# Reading a nanobody's interface with HI_1418

A phenylalanine sits among glutamates on a largely helical face of the target, the Bro-N domain of the uncharacterized Haemophilus influenzae protein HI_1418. The binder is a 116-residue nanobody that meets this face with its three CDR loops and part of its framework.

Target sequence: KNQIQFSTFNFKDLPVRVILDPKGEFWFCGTDVCHILGYTNSRKALQDHCKQGGVTKRYTPTKSADQEMTFINEPNLYRLIIKSRKPEAEPFEAWVFEEVLPQIRKTG

Starting binder sequence: EVQLVESGGGLVQPGRSLTLSCAASGFTFSTAYLGWYRQAPGKQRELVAAIVYGEPIYADSVKGRFTISRDNAKNSIYLQMNSLRPEDTALYYCAARDTIVLRAYWGQGTQVTVSS

Predicted structure:
């Protein structure tokens, strides 16, 4: 049976937490993505730009305590990417597709 | 060998329409993520429209004016651009993400120029 696979990657020293779920779908920590893409209020950005069918919450260990974190699917990732004004948006998209996803698939 | 070949660019007056086409070959088209990007002189290349898991997604600057579509029978991607503005002037690239081998492919670009 498929298990949830949790990984953390770094884009230019900024963390991006990623989950591969049992159905084979990729999920990205919304706060991490928002930080990279320049959204100062990640809660508002996720509410405004994401579709709720592609949002889930997972209890995630941190250094201080387990915290409930919002994760978004690939369509929602693209909704955030396309609205970002940061020059990092396209390099970030390319990095996710060409580095992150293949590495998770190999270890999966 | 993968190929993405754009066509349909040109010089047009503001308010007019153009349809960009992109013929694809050499990869599994039906499951690929598809996109149109553009790069204006002196600007970063930006994503304009994409189809991810069959869902079209648009930049705010083009929403309501541009429509992305795909035709799996013809292995083709389209961008219908209506109500064109001078700020839409750019080199437009077709892009595909092959979800089988996890490779991104780019066309050579087609120039769209909107001026009076």

Numbering runs sequentially along each chain, not by an antibody scheme. Every structure and every change in binding described here is computed rather than measured. Each variant is made from, and compared with, the best design so far, called the incumbent.

## CDR3 around target Phe97

Binder Arg97 forms a salt bridge with target Glu74, hydrogen-bonds to Tyr78 and rests against Phe97. Does p.Arg97Tyr affect binding?

Result: It doesn't appear to in the prediction, so the incumbent stays. The tyrosine lies against target Phe97 and hydrogen-bonds to its backbone, perhaps offsetting the lost links to Glu74 and Tyr78.

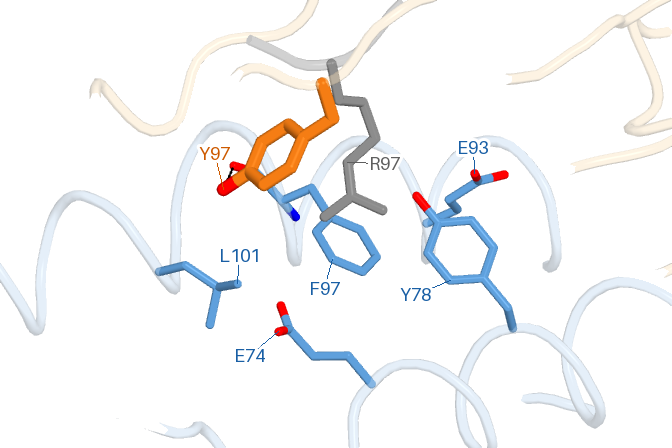
The p.Arg97Tyr swap, with the old side chain gray, the new one orange, and target Glu74, Tyr78, Glu93 and Phe97 blue. The close-ups each come from a single predicted structure, whose polar contacts are dashed; the discussion ignores those that don't recur across predictions.

Would p.Arg97Lys, replacing that same arginine, be worth keeping?

Result: Yes, predicted binding improves, and this becomes the incumbent. Lysine retains the contacts with target Tyr78 and Phe97 but pairs with Glu93 instead of Glu74. Its shorter side chain may place the positive charge more favorably.

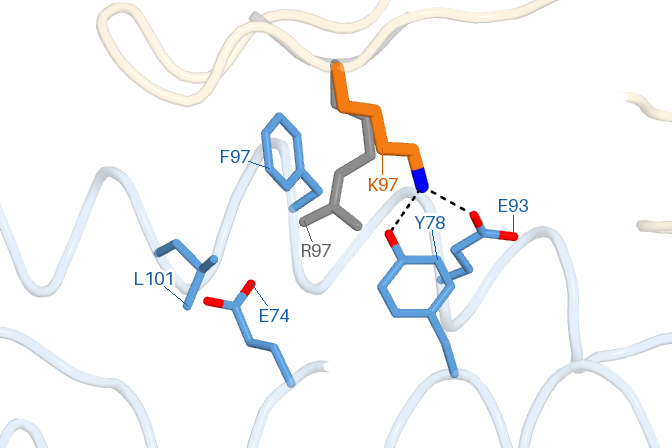
The p.Arg97Lys swap beside target Glu74, Tyr78, Glu93 and Phe97.

Binder Lys97 contacts target Tyr78, Glu93 and Phe97, while binder Leu102 nestles against target Phe97, Leu101, Pro102 and Arg105. Which way does p.Lys97Tyr/p.Leu102Thr shift affinity?

Result: Downward; predicted affinity drops sharply. The binder cannot be placed reliably, so its contacts are unknown. Losing the charge, the nonpolar bulk or both could be responsible.

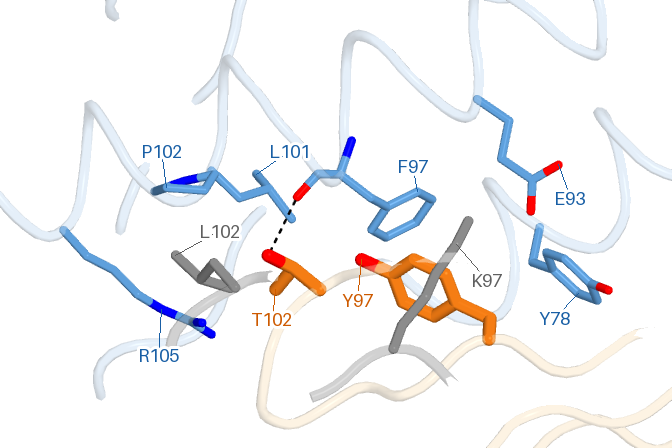
The p.Lys97Tyr/p.Leu102Thr swaps with target Glu93, Phe97 and Pro102.

Binder Ala104 only grazes target Phe97 and Glu98. Does p.Lys97His/p.Ala104Ser, which also replaces the salt-bridging lysine, help or harm?

Result: It greatly harms predicted binding. No dependable arrangement emerges. Histidine, shorter and mostly neutral, may replace lysine poorly, but the swaps cannot be separated.

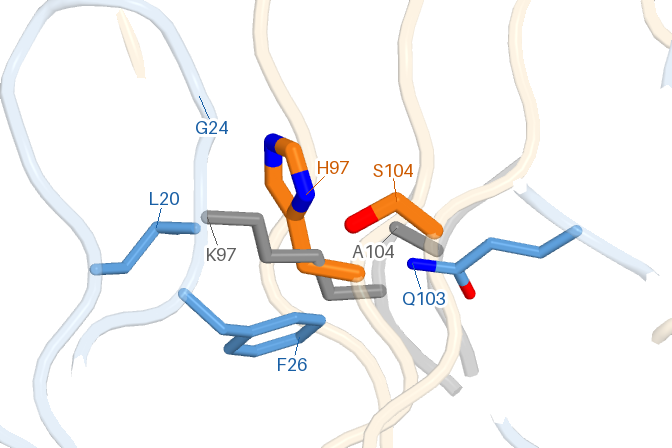
The p.Lys97His/p.Ala104Ser swaps, with the incumbent overlaid on the variant's pose, near target Leu20, Gly24, Phe26 and Gln103.

Binder Leu102 covers the target patch of Phe97, Leu101, Pro102 and Arg105. True or false: p.Leu102Trp boosts affinity?

Result: False; predicted affinity stays about level, and leucine remains. Tryptophan touches the same residues, while binder Ile100 loses its backbone hydrogen bond to target Arg105. The patch seems to accept extra bulk without rewarding it.

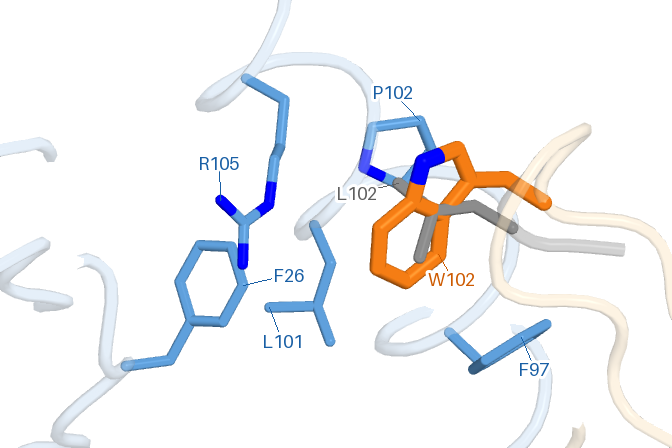
The p.Leu102Trp swap with target Phe97, Leu101, Pro102 and Arg105.

Binder Lys97 has polar links to target Tyr78 and Glu93. What is the consequence of p.Lys97Val?

Result: Greatly reduced predicted binding. The modelled placement is uncertain, but a short, nonpolar valine can form neither link, which probably contributes.

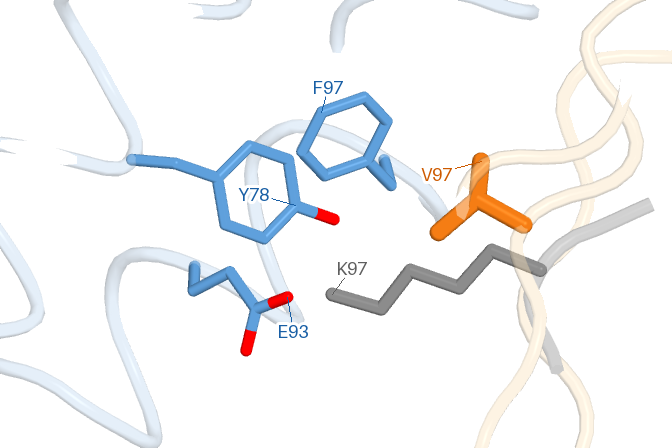
The p.Lys97Val swap with target Tyr78, Glu93 and Phe97.

## Across CDR2, CDR1 and CDR3

Binder Ala59, in CDR2, sits against target Ile82. Does p.Ala59Tyr affect binding?

Result: It seems to: predicted binding weakens severely. There is no trustworthy pose to inspect, though a ring may simply crowd a space suited to a methyl group.

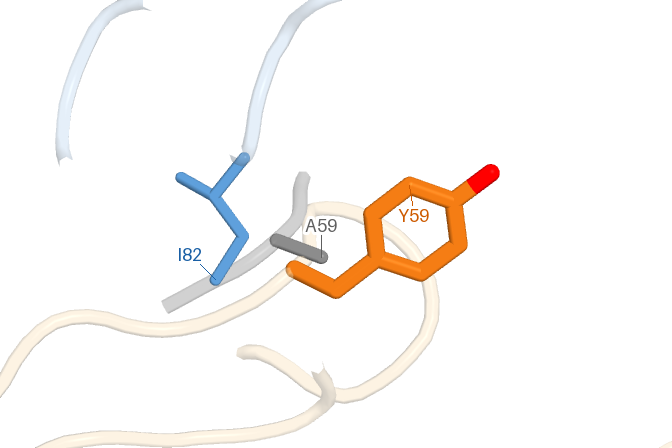
The p.Ala59Tyr swap with target Ile82.

Binder Thr31, in CDR1, has no consistent contact with the target. Would p.Thr31Glu be worth keeping?

Result: No, predicted binding declines. Glutamate finds no steady partner either, but binder Tyr33 leaves target Glu74 and Phe97 and hydrogen-bonds to Glu93. Added negative charge near an acidic surface may act indirectly.

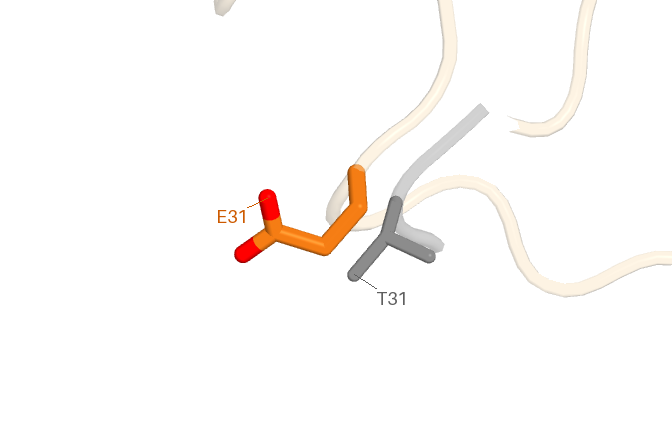
The p.Thr31Glu swap, with no target residue close enough to draw.

Binder Tyr58 brushes target Ile82, and binder Ile100 makes a backbone hydrogen bond with target Arg105. Which way does p.Tyr58Ile/p.Ile100Asp move affinity?

Result: Neither direction; predicted affinity is about unchanged, and the incumbent stays. Both contacts persist, plausibly because neither depends much on the side chain.

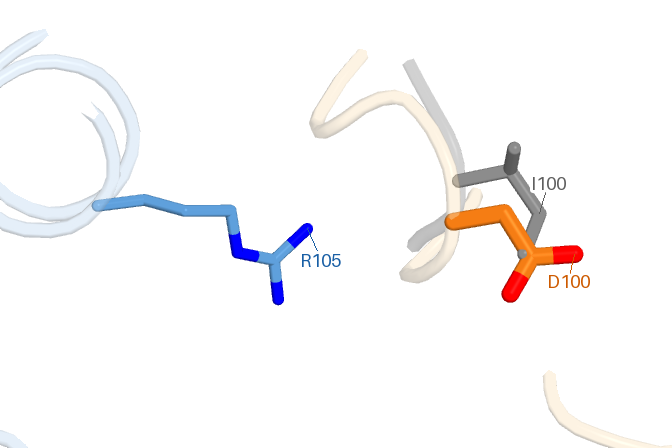
The p.Ile100Asp swap with target Arg105.

## CDR3 along the target helix

Binder Ala104 lies at the fringe of target Phe97 and Glu98. Does p.Ala104His help or harm?

Result: It harms predicted binding badly. Histidine presses against target Glu98, but binder Tyr37 and Arg45 lose close packing with target Glu93 and Glu90, respectively, and the backbone bond from binder Ile100 disappears. The ring may nudge the binder out of position.

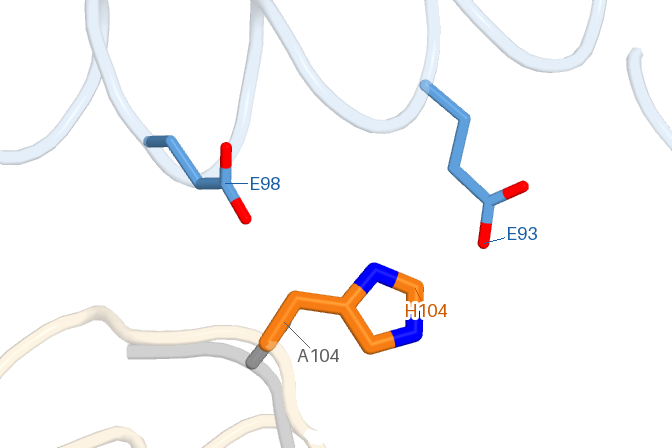
The p.Ala104His swap with target Glu93 and Glu98.

Binder Leu102 spans the target patch from Phe97 to Arg105. True or false: p.Leu102Ala raises affinity?

Result: False; predicted affinity falls steeply. Alanine reaches only target Pro102, and binder Tyr33 loses its hold on target Glu74 and Phe97. A methyl group appears too small for this patch.

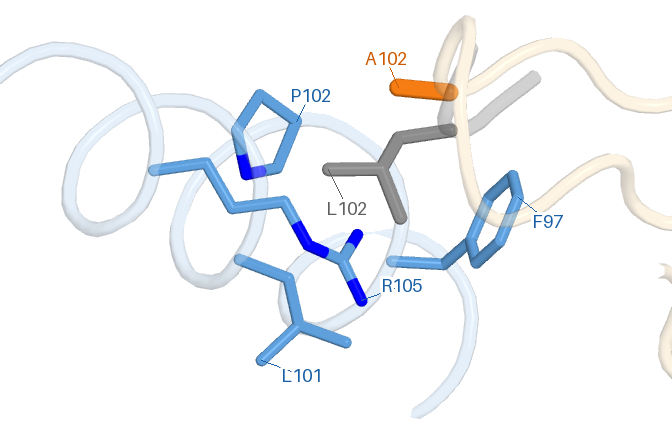
The p.Leu102Ala swap with target Phe97, Leu101, Pro102 and Arg105.

Binder Lys97 pairs with target Glu93, while binder Ala104 skims target Phe97 and Glu98. What follows from p.Lys97Trp/p.Ala104Asn?

Result: Much weaker predicted binding. The complex has no reliable geometry. Lost charge and added bulk are both plausible causes, so neither swap takes the blame alone.

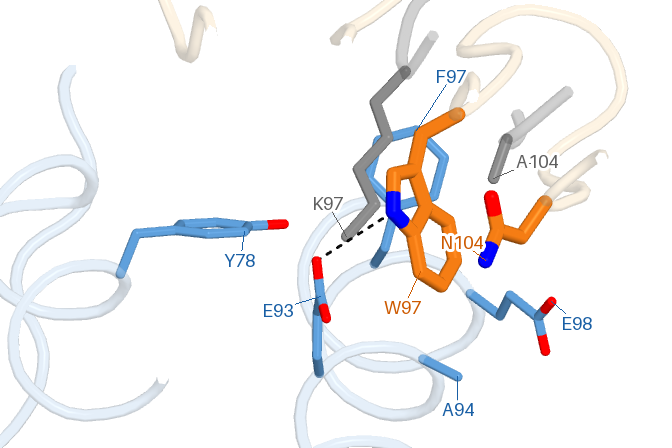
The p.Lys97Trp/p.Ala104Asn swaps with target Tyr78, Glu93, Phe97 and Glu98.

## The CDR2 and CDR3 sides of the interface

Binder Tyr53 hydrogen-bonds to target Glu74 and leans on Pro75, while binder Leu102 occupies the patch around target Leu101. Does p.Tyr53Lys/p.Leu102Met affect binding?

Result: It seems to: predicted binding improves greatly, and both swaps enter the incumbent. Lysine forms salt bridges with target Glu25 and Glu74, while methionine keeps leucine's partners. The new charge pairing is an appealing explanation, although neither swap is tested alone.

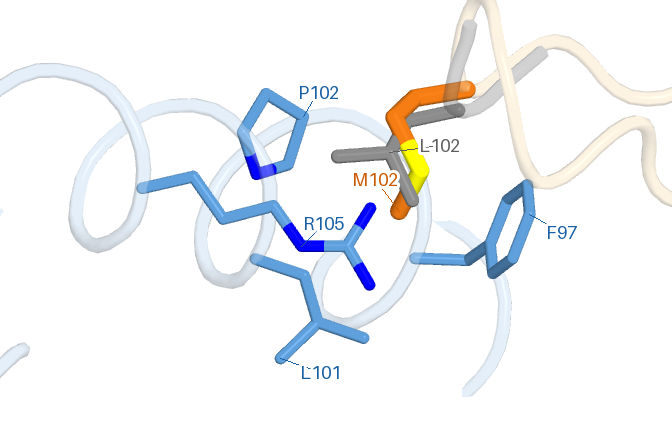
The p.Leu102Met swap with target Phe97, Leu101, Pro102 and Arg105.

Binder Ile57 fits among target Pro75, Tyr78, Arg79 and Ile82. Would p.Ile57Tyr be worth adopting?

Result: No, predicted binding declines drastically. Where the binder sits becomes unclear. A long, flat ring may not fit the space that isoleucine fills along this helix.

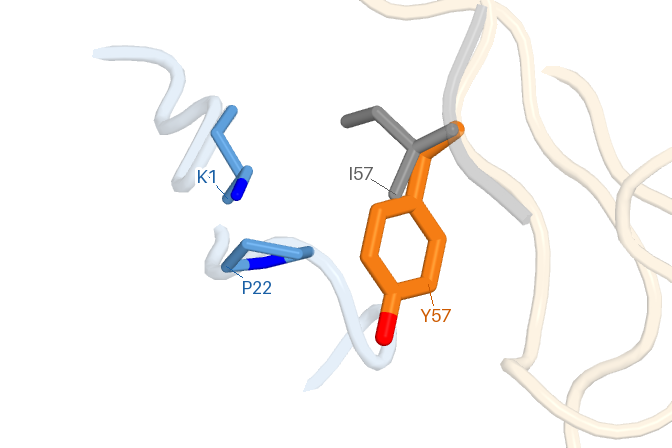
The p.Ile57Tyr swap, with the incumbent overlaid on the variant's pose, near target Lys1 and Pro22.

Binder Met102 touches target Phe97, Leu101, Pro102 and Arg105. In which direction does p.Met102Thr shift affinity?

Result: Downward; affinity is expected to drop. Threonine, like alanine earlier, contacts only target Pro102, again suggesting that this position needs reach.

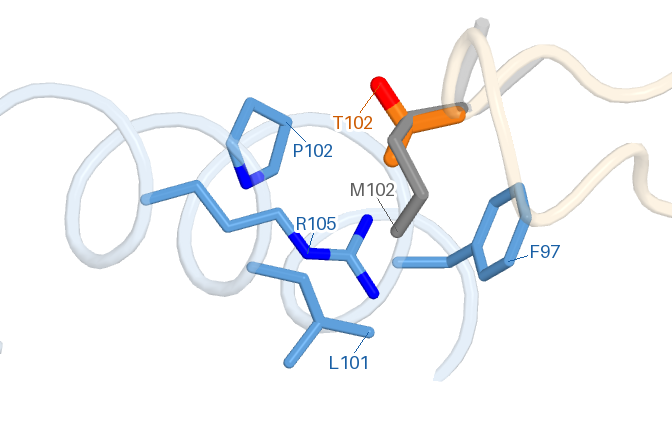
The p.Met102Thr swap with target Phe97, Leu101, Pro102 and Arg105.

Binder Asp98 makes only glancing contact with target Phe97. Does p.Asp98Leu help or harm?

Result: It severely harms predicted binding. Leucine's contact is just as faint, while neighboring binder Thr99 loses its contacts with target Phe97 and Arg105. Aspartate may help maintain the shape of CDR3.

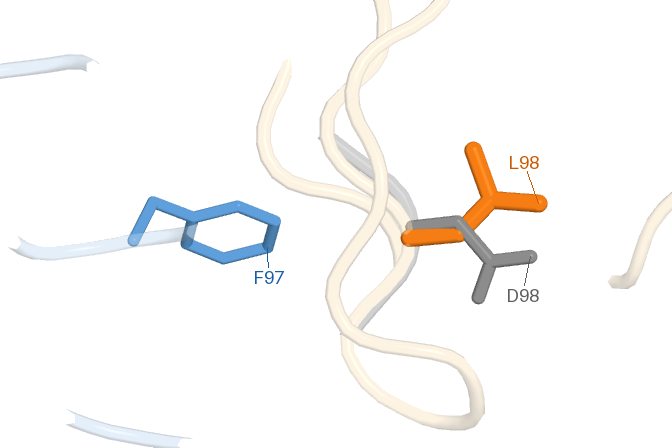
The p.Asp98Leu swap with target Phe97.

Binder Lys53 bridges target Glu25 and Glu74, and binder Ala59 meets target Ile82. True or false: p.Lys53Met/p.Ala59Ile boosts affinity?

Result: False; computed affinity falls sharply. Methionine rests on target Pro75 without the salt bridges, and the new isoleucine still meets target Ile82. Lost charge pairing probably matters, but bulk at binder position 59 may also contribute.

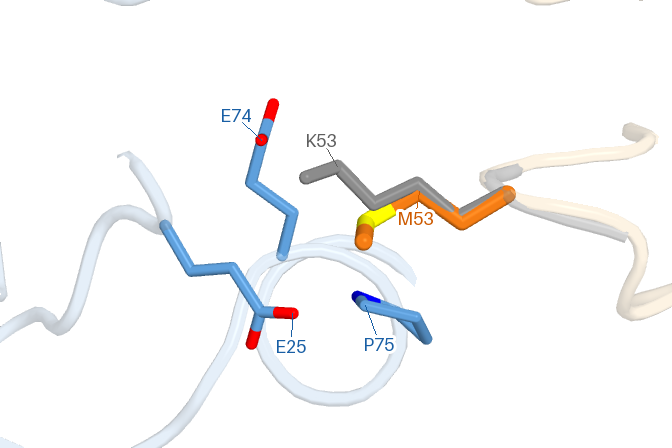
The p.Lys53Met swap with target Glu25, Glu74 and Pro75.

Binder Met102 lies across target Phe97, Leu101, Pro102 and Arg105. What does p.Met102His mean for binding?

Result: Slightly enhanced predicted binding, making this the incumbent. Histidine keeps those partners except target Arg105, and binder Lys97 trades its hydrogen bond to target Tyr78 for close packing. The ring may suit the patch, but the contacts do not clearly explain the small gain.

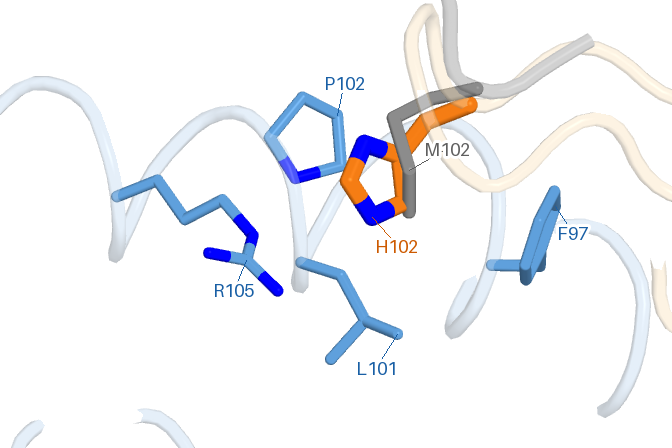
The p.Met102His swap with target Phe97, Leu101, Pro102 and Arg105.

## The whole interface

The best design overall carries p.Tyr53Lys/p.Arg97Lys/p.Leu102His. It is predicted to bind far better than the starting binder, and its interface is modelled with confidence.

Final binder sequence: EVQLVESGGGLVQPGRSLTLSCAASGFTFSTAYLGWYRQAPGKQRELVAAIVKGEPIYADSVKGRFTISRDNAKNSIYLQMNSLRPEDTALYYCAAKDTIVHRAYWGQGTQVTVSS

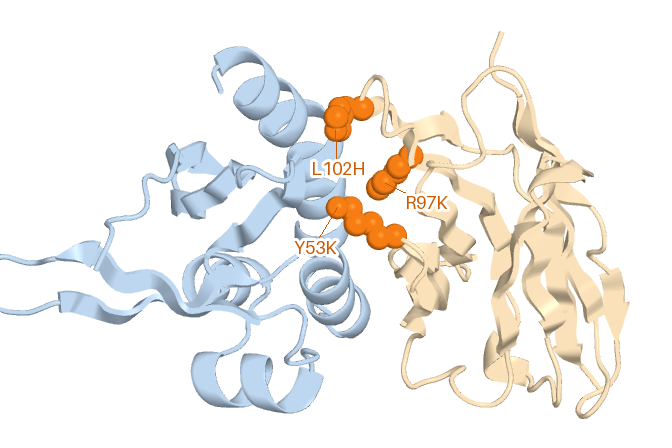
The final complex, with the target pale blue, the binder pale orange, and side chains that differ from the start as orange spheres.

The predictions favor positive charges facing the target's glutamates: lysine at binder position 97 for target Glu93 and, less certainly, lysine at binder position 53 for target Glu25 and Glu74. Binder position 102 does best with enough reach to cover target Phe97, Leu101 and Pro102. Leucine, tryptophan, methionine and histidine all provide it.

Around target Ile82, the predictions favor keeping the binder's branched Ile57 and small Ala59. Binder Tyr33 and Tyr37 supply hydrogen bonds, and binder Arg45, Glu55 and Asp60 supply salt bridges, though no variant tests them.

In the binder, the predictions argue against short side chains at 102, valine at 97 and rings at 57, 59 or 104. They also disfavor glutamate at 31 and leucine in place of Asp98, even though those positions make little or no contact with the target.